Researcher: The target is a LuxR family transcriptional regulator from Bacillota: MVQKADRAKLVQQYKEIPIEAGVYQIRNTVNGKIFLNSTFNLKSINGRVITLKLGTDNNRELQKDWNELGEQAFVFEVLEVLKKSDNPFVVPKDELKKMLDSWFDKLQPYGERGYHTLK

The starting nanobody, numbered sequentially along its chain, is: QVQLVESGGGLVQTGGSLRLSCAASGRSISDYNVGWFRQAPGKEREFVSSISRITGLIFYANSVKGRFTISRDNAKNTVYLQMNSLKAEDTAVYYCAANNGLTLTSPRVEDYDYWGQGTQVTVSS

Modeller: Every structure and outcome here reflects a computed prediction of the interface, not a measurement.

Researcher: The first mutant combines I54→L and S106→E. In the binder, I54 in CDR2 has no consistent partner, while S106 in CDR3 rests against target V75. What happens?

Modeller: It ranks far worse than the starting design, which stays the baseline. The binder cannot be placed reliably, so its new contacts are unknown. A charged glutamate may suit the valine poorly, but this pair alone cannot separate the edits.

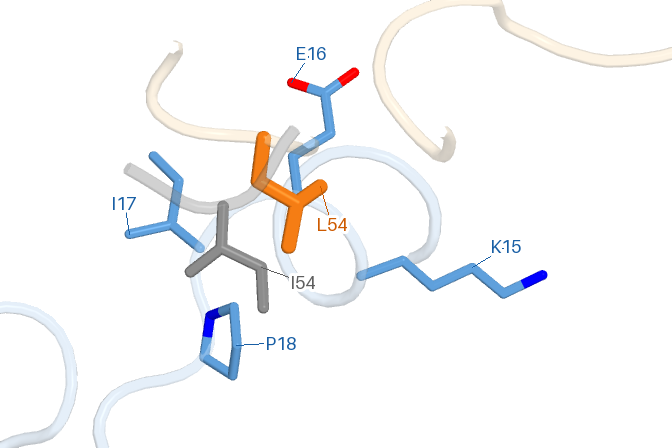
Binder I54→L overlaid on the earlier pose, with the old side chain gray, the new one orange, and target K15, E16, I17 and P18 blue. Dashes in these pictures mark polar contacts in a single prediction; the text goes by what most predictions agree on, which may be fewer bonds.

Researcher: What about L57→Y? This CDR2 leucine lies against N46 and V49 on a target helix.

Modeller: Predicted binding is greatly reduced, and no dependable arrangement emerges. The helix surface may accommodate leucine more easily than a long, rigid aromatic side chain.

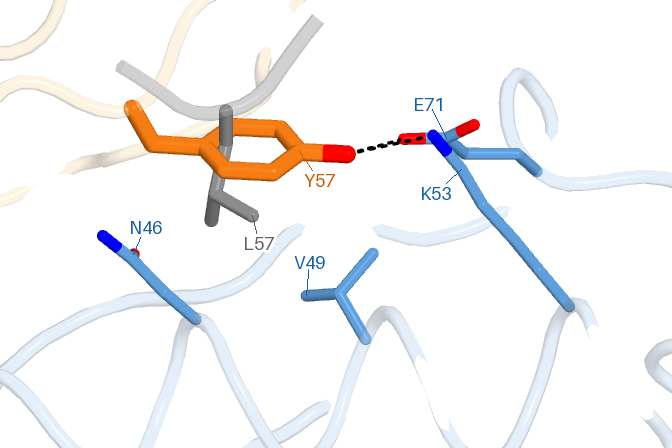
Binder L57→Y with target N46, V49, K53 and E71.

Researcher: Next come L102→N and S106→N in CDR3. L102 meets target V78 through both its side chain and a backbone hydrogen bond, and S106 touches target V75.

Modeller: This mutant ranks worse. N102 keeps the backbone pairing and adds a hydrogen bond to the V78 backbone, but loses the nonpolar contact, while N106 has no lasting partner. The binder shifts, gaining contacts at I54 and T55 but separating its F47 from target Q72 and its F59 from target V49 and F76. The lost packing probably outweighs the gains.

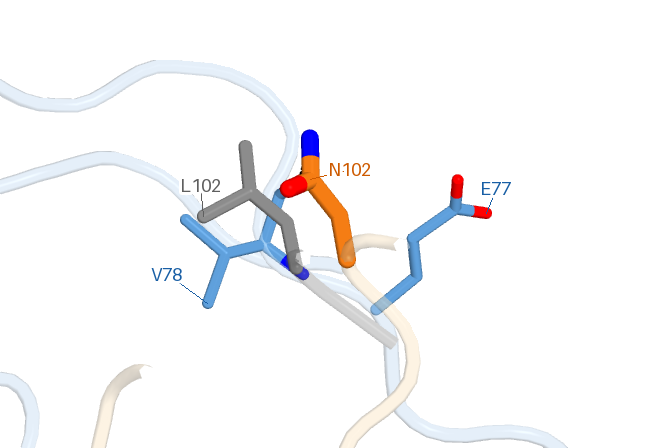
Binder L102→N with target E77 and V78.

Researcher: F59 in CDR2 sits among target V49, W66, E71 and F76. How does F59→Y fare?

Modeller: It is predicted to destabilize the complex severely, leaving no trustworthy placement. Tyrosine adds only a hydroxyl, so this largely hydrophobic pocket may lack the room or a suitable hydrogen-bond partner for it.

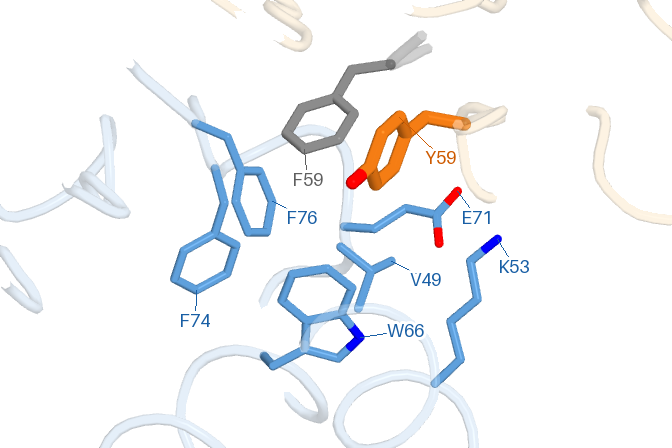
Binder F59→Y with target V49, K53, W66, E71, F74 and F76.

Researcher: And S30→T with L102→E? S30 in CDR1 has no regular target contact, whereas L102 leans on target V78.

Modeller: Predicted affinity decreases. T30 remains unengaged, and E102 retains the backbone hydrogen bond without the side-chain packing. Losing a hydrophobic partner for V78 is the likelier cause, although the edits are not separated.

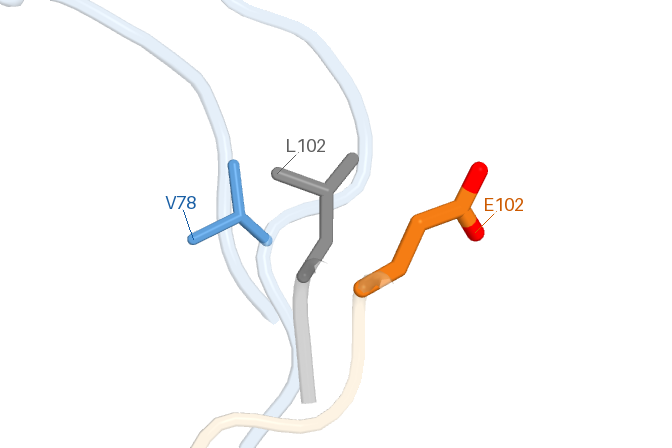
Binder L102→E with target V78.

Researcher: What does S106→G do, removing the side chain that touches target V75?

Modeller: The mutant ranks far worse, and its position on the target is uncertain. Glycine may both give up that contact and make CDR3 too flexible to hold its shape.

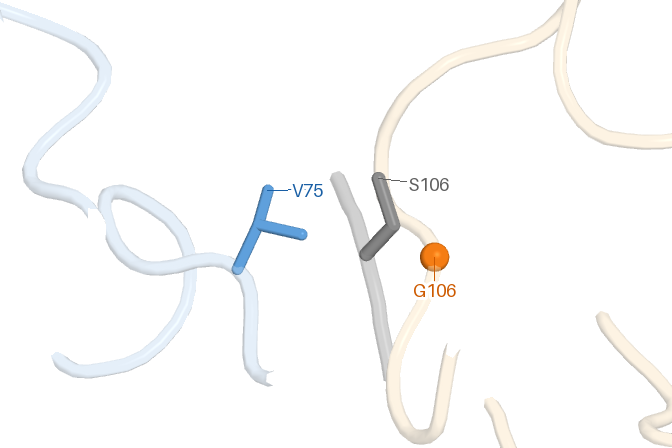
Binder S106→G with target V75.

Researcher: Now take I54→L alone, at the CDR2 position without a consistent partner.

Modeller: Predicted binding is essentially unchanged, so the starting design remains the baseline. L54 only grazes target E20, K43 and V78, apparently contributing little. This points to S106→E as the damaging edit in the first mutant.

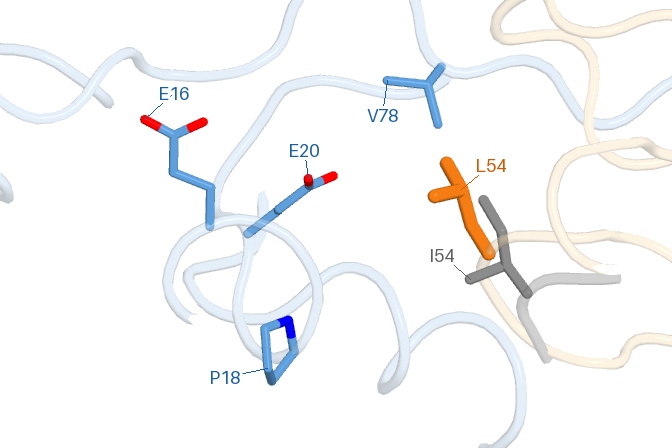
Binder I54→L with target E16, P18, E20 and V78.

Researcher: T103 in CDR3 brushes the target strand at V75, F76 and E77. What comes of T103→V?

Modeller: It ranks better and becomes the baseline. V103 now settles against target E77. Valine replaces threonine's hydroxyl with a methyl while keeping its branched shape, which probably suits the carbon portion of the glutamate and an extended binder backbone.

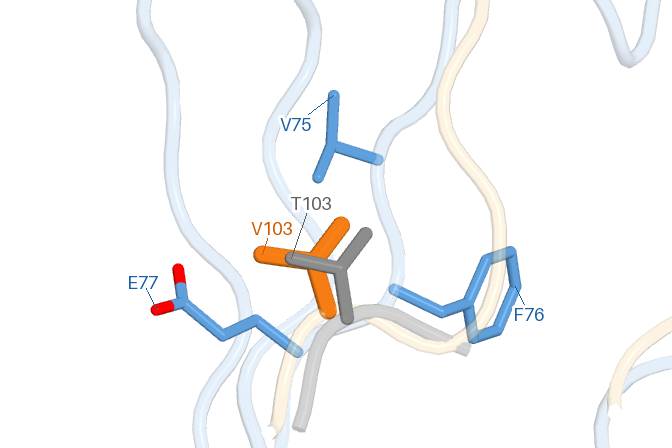
Binder T103→V with target V75, F76 and E77.

Researcher: On that baseline, consider T55→V with S106→N. T55 in CDR2 contacts target K43 and N46, and S106 still meets target V75.

Modeller: Together they are predicted to weaken binding sharply, with no reliable structure from which to read contacts. The earlier results at binder position 106 make asparagine the suspect, though this pair does not isolate it.

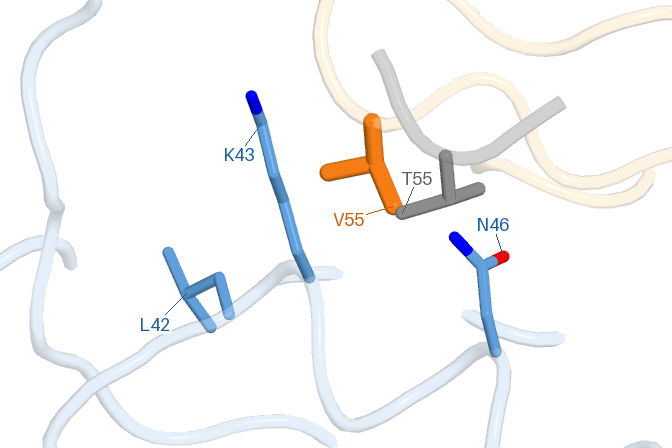
Binder T55→V with target L42, K43 and N46.

Researcher: How about S106→L, swapping the serine beside target V75 for a hydrophobic residue?

Modeller: Predicted affinity decreases greatly, and the binder finds no convincing placement. Hydrophobicity alone seems insufficient. Since both larger residues and glycine fare poorly, this site may need a small side chain that still restrains the loop.

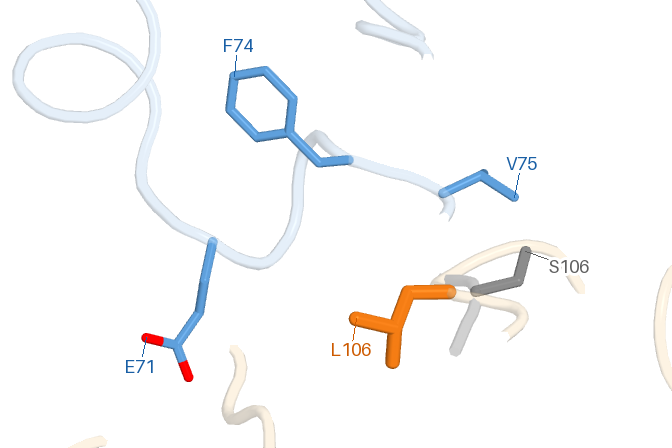
Binder S106→L overlaid on the earlier pose, with target E71, F74 and V75.

Researcher: Another mutant pairs L57→K with F59→L. The binder's L57 touches target N46 and V49, and its F59 touches V49, W66, E71 and F76.

Modeller: That ranks far below the baseline, with the docking unresolved. Lysine brings charge toward a partly nonpolar patch, and leucine may underfill the phenylalanine pocket. Either or both could be responsible.

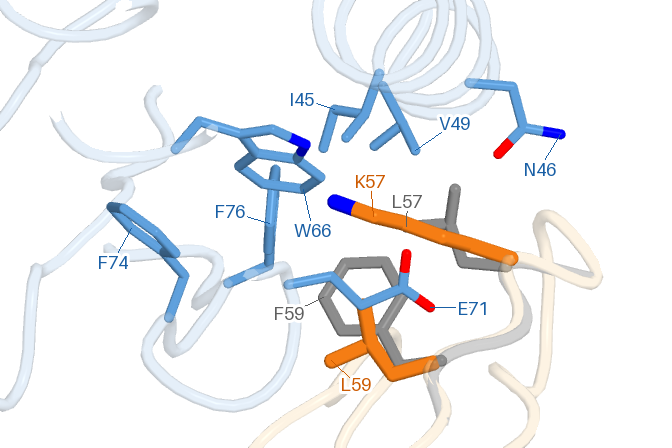
Binder F59→L and L57→K overlaid on the earlier pose, with target I45, N46, V49, W66, E71, F74 and F76.

Researcher: What if T55→V comes with L102→F? T55 lies against target K43 and N46, and L102 against target V78.

Modeller: Predicted binding is improved, and both edits enter the baseline. F102 preserves the backbone bond and packing with V78 and also reaches target V81. V55 keeps the K43 contact, while binder L57 gains target I45. Broader hydrophobic contact may explain the gain, but neither edit earns the credit alone.

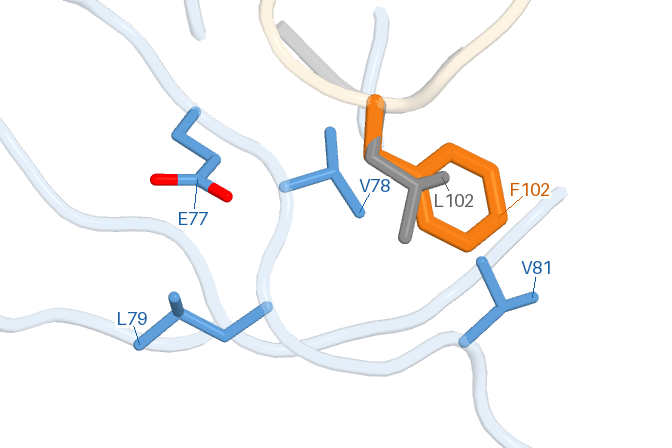
Binder L102→F with target E77, V78, L79 and V81.

Researcher: P107 in CDR3 rests on target Q72. What is the effect of P107→R?

Modeller: It is predicted to destabilize the complex greatly. R107 hydrogen-bonds to the backbone of target F74, and binder T105 gains contact with target F76. However, the binder moves, its F47 leaving target Q72 and its F59 leaving target V49 and W66. Proline's rigidity probably helps keep those aromatic residues seated.

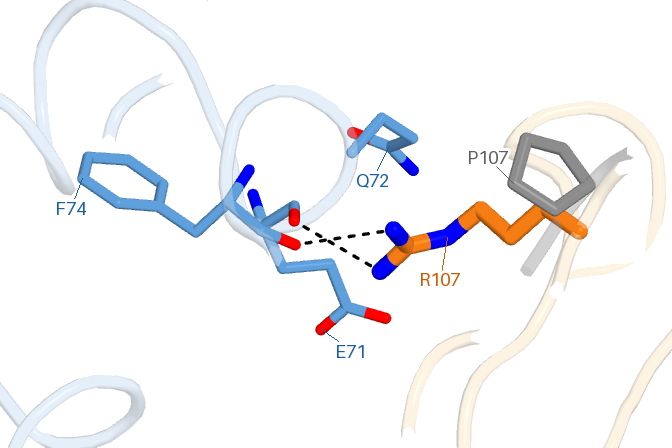
Binder P107→R with target E71, Q72 and F74, the old binder overlaid on the new pose.

Researcher: And T105→S? This CDR3 threonine pairs backbone to backbone with target F76 and also hydrogen-bonds to that backbone through its side chain.

Modeller: Predicted affinity increases, so S105 is carried forward. The backbone pairing survives, the side-chain bond disappears, and binder framework residue A61 gains contact with target Q72. Removing a methyl may let the binder settle differently, but the contacts do not clearly explain the gain.

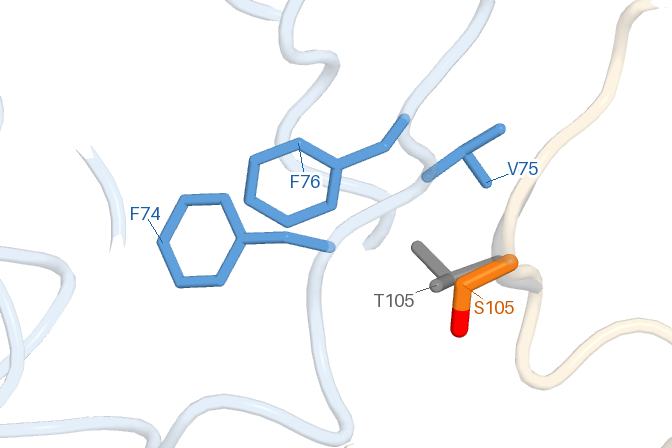
Binder T105→S with target F74, V75 and F76.

Researcher: Next are F102→L and R108→E, both in CDR3. F102 contacts target V78 and V81, while R108 only skims target T29 and V75.

Modeller: The pair is predicted to strengthen binding and joins the baseline. E108 forms a salt bridge with target R27 and lies against T29. L102 keeps the V78 interactions but gives up V81. In the starting design, binder R108 sits near the likewise positive R27, so charge reversal is a plausible explanation, though it is not isolated.

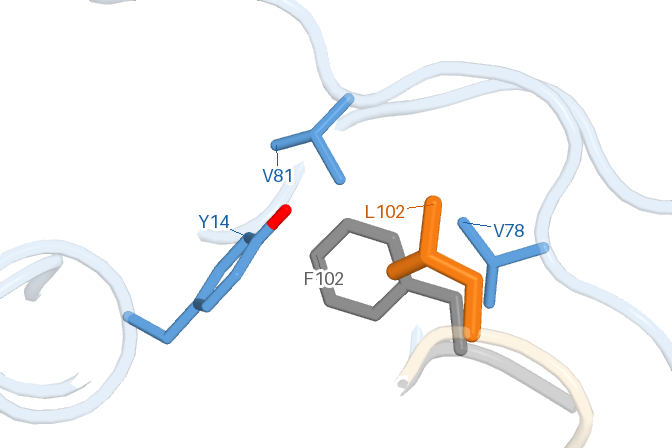
Binder F102→L with target Y14, V78 and V81, the old binder overlaid on the new pose.

Researcher: What about V55→T with V103→T? In this baseline, binder V55 makes only slight contact with target N46, and V103 rests on target E77.

Modeller: The mutant ranks far worse. T55 gains contact with target K43 and hydrogen bonds to N46, but T103 only brushes the strand. Binder A61 also loses target Q72, and P107 loses target T29. This fits the earlier benefit of V103 alone, while the share due to position 55 remains unclear.

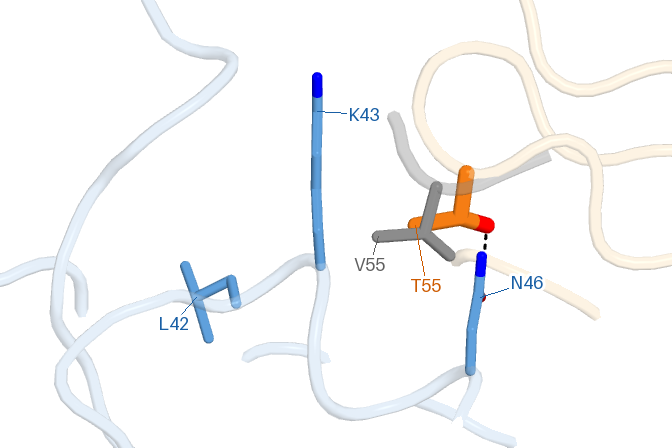
Binder V55→T with target L42, K43 and N46.

Researcher: Consider D31→Y with I58→F. D31 in CDR1 has no persistent partner, and I58 in CDR2 hydrogen-bonds through its backbone to target K53.

Modeller: Predicted binding is about the same, and neither edit is kept. Y31 makes glancing contact with target E16, and F58 retains the K53 bond. That bond uses the binder's backbone, which probably explains why a different side chain is tolerated.

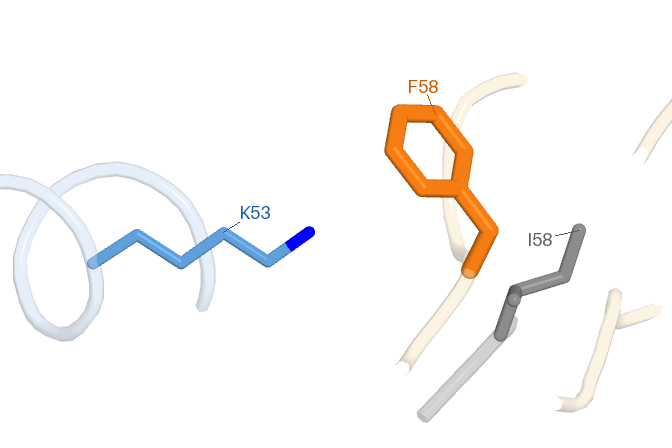
Binder I58→F with target K53.

Researcher: Which design comes out best overall?

Modeller: The one carrying T55→V, T103→V, T105→S and R108→E, with leucine restored at 102. It ranks far better than the start, and its interface is confidently predicted: QVQLVESGGGLVQTGGSLRLSCAASGRSISDYNVGWFRQAPGKEREFVSSISRIVGLIFYANSVKGRFTISRDNAKNTVYLQMNSLKAEDTAVYYCAANNGLVLSSPEVEDYDYWGQGTQVTVSS

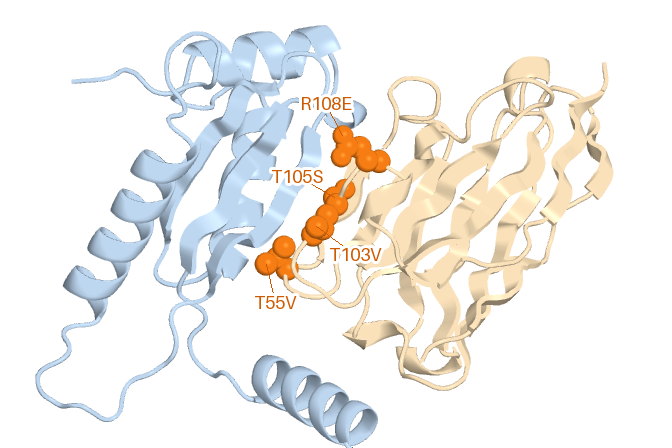
The whole final complex, with the target pale blue, the binder pale orange and side chains that differ from the start as orange spheres.

Researcher: So what does this target want from a binder?

Modeller: The predictions favor a CDR3 running along the target strand, with binder positions 102, 104 and 105 making backbone hydrogen bonds to target V78 and F76. They prefer hydrophobic leucine or phenylalanine at 102, valine at 103, small serines at 105 and 106, and proline at 107. The best design also offers an acidic residue at 108 to target R27.

In CDR2, they favor leucine at 57 against the target helix and phenylalanine at 59 among target V49, W66 and F76, with valine acceptable at 55. The unedited framework completes the interface: binder F47, A61 and N62 meet target Q72, while binder Y60 and K65 engage target E71.

They argue against substituting L57, F59, S106 or P107, and against polar side chains at binder position 102. New hydrogen bonds do not appear to compensate when the surrounding packing is lost.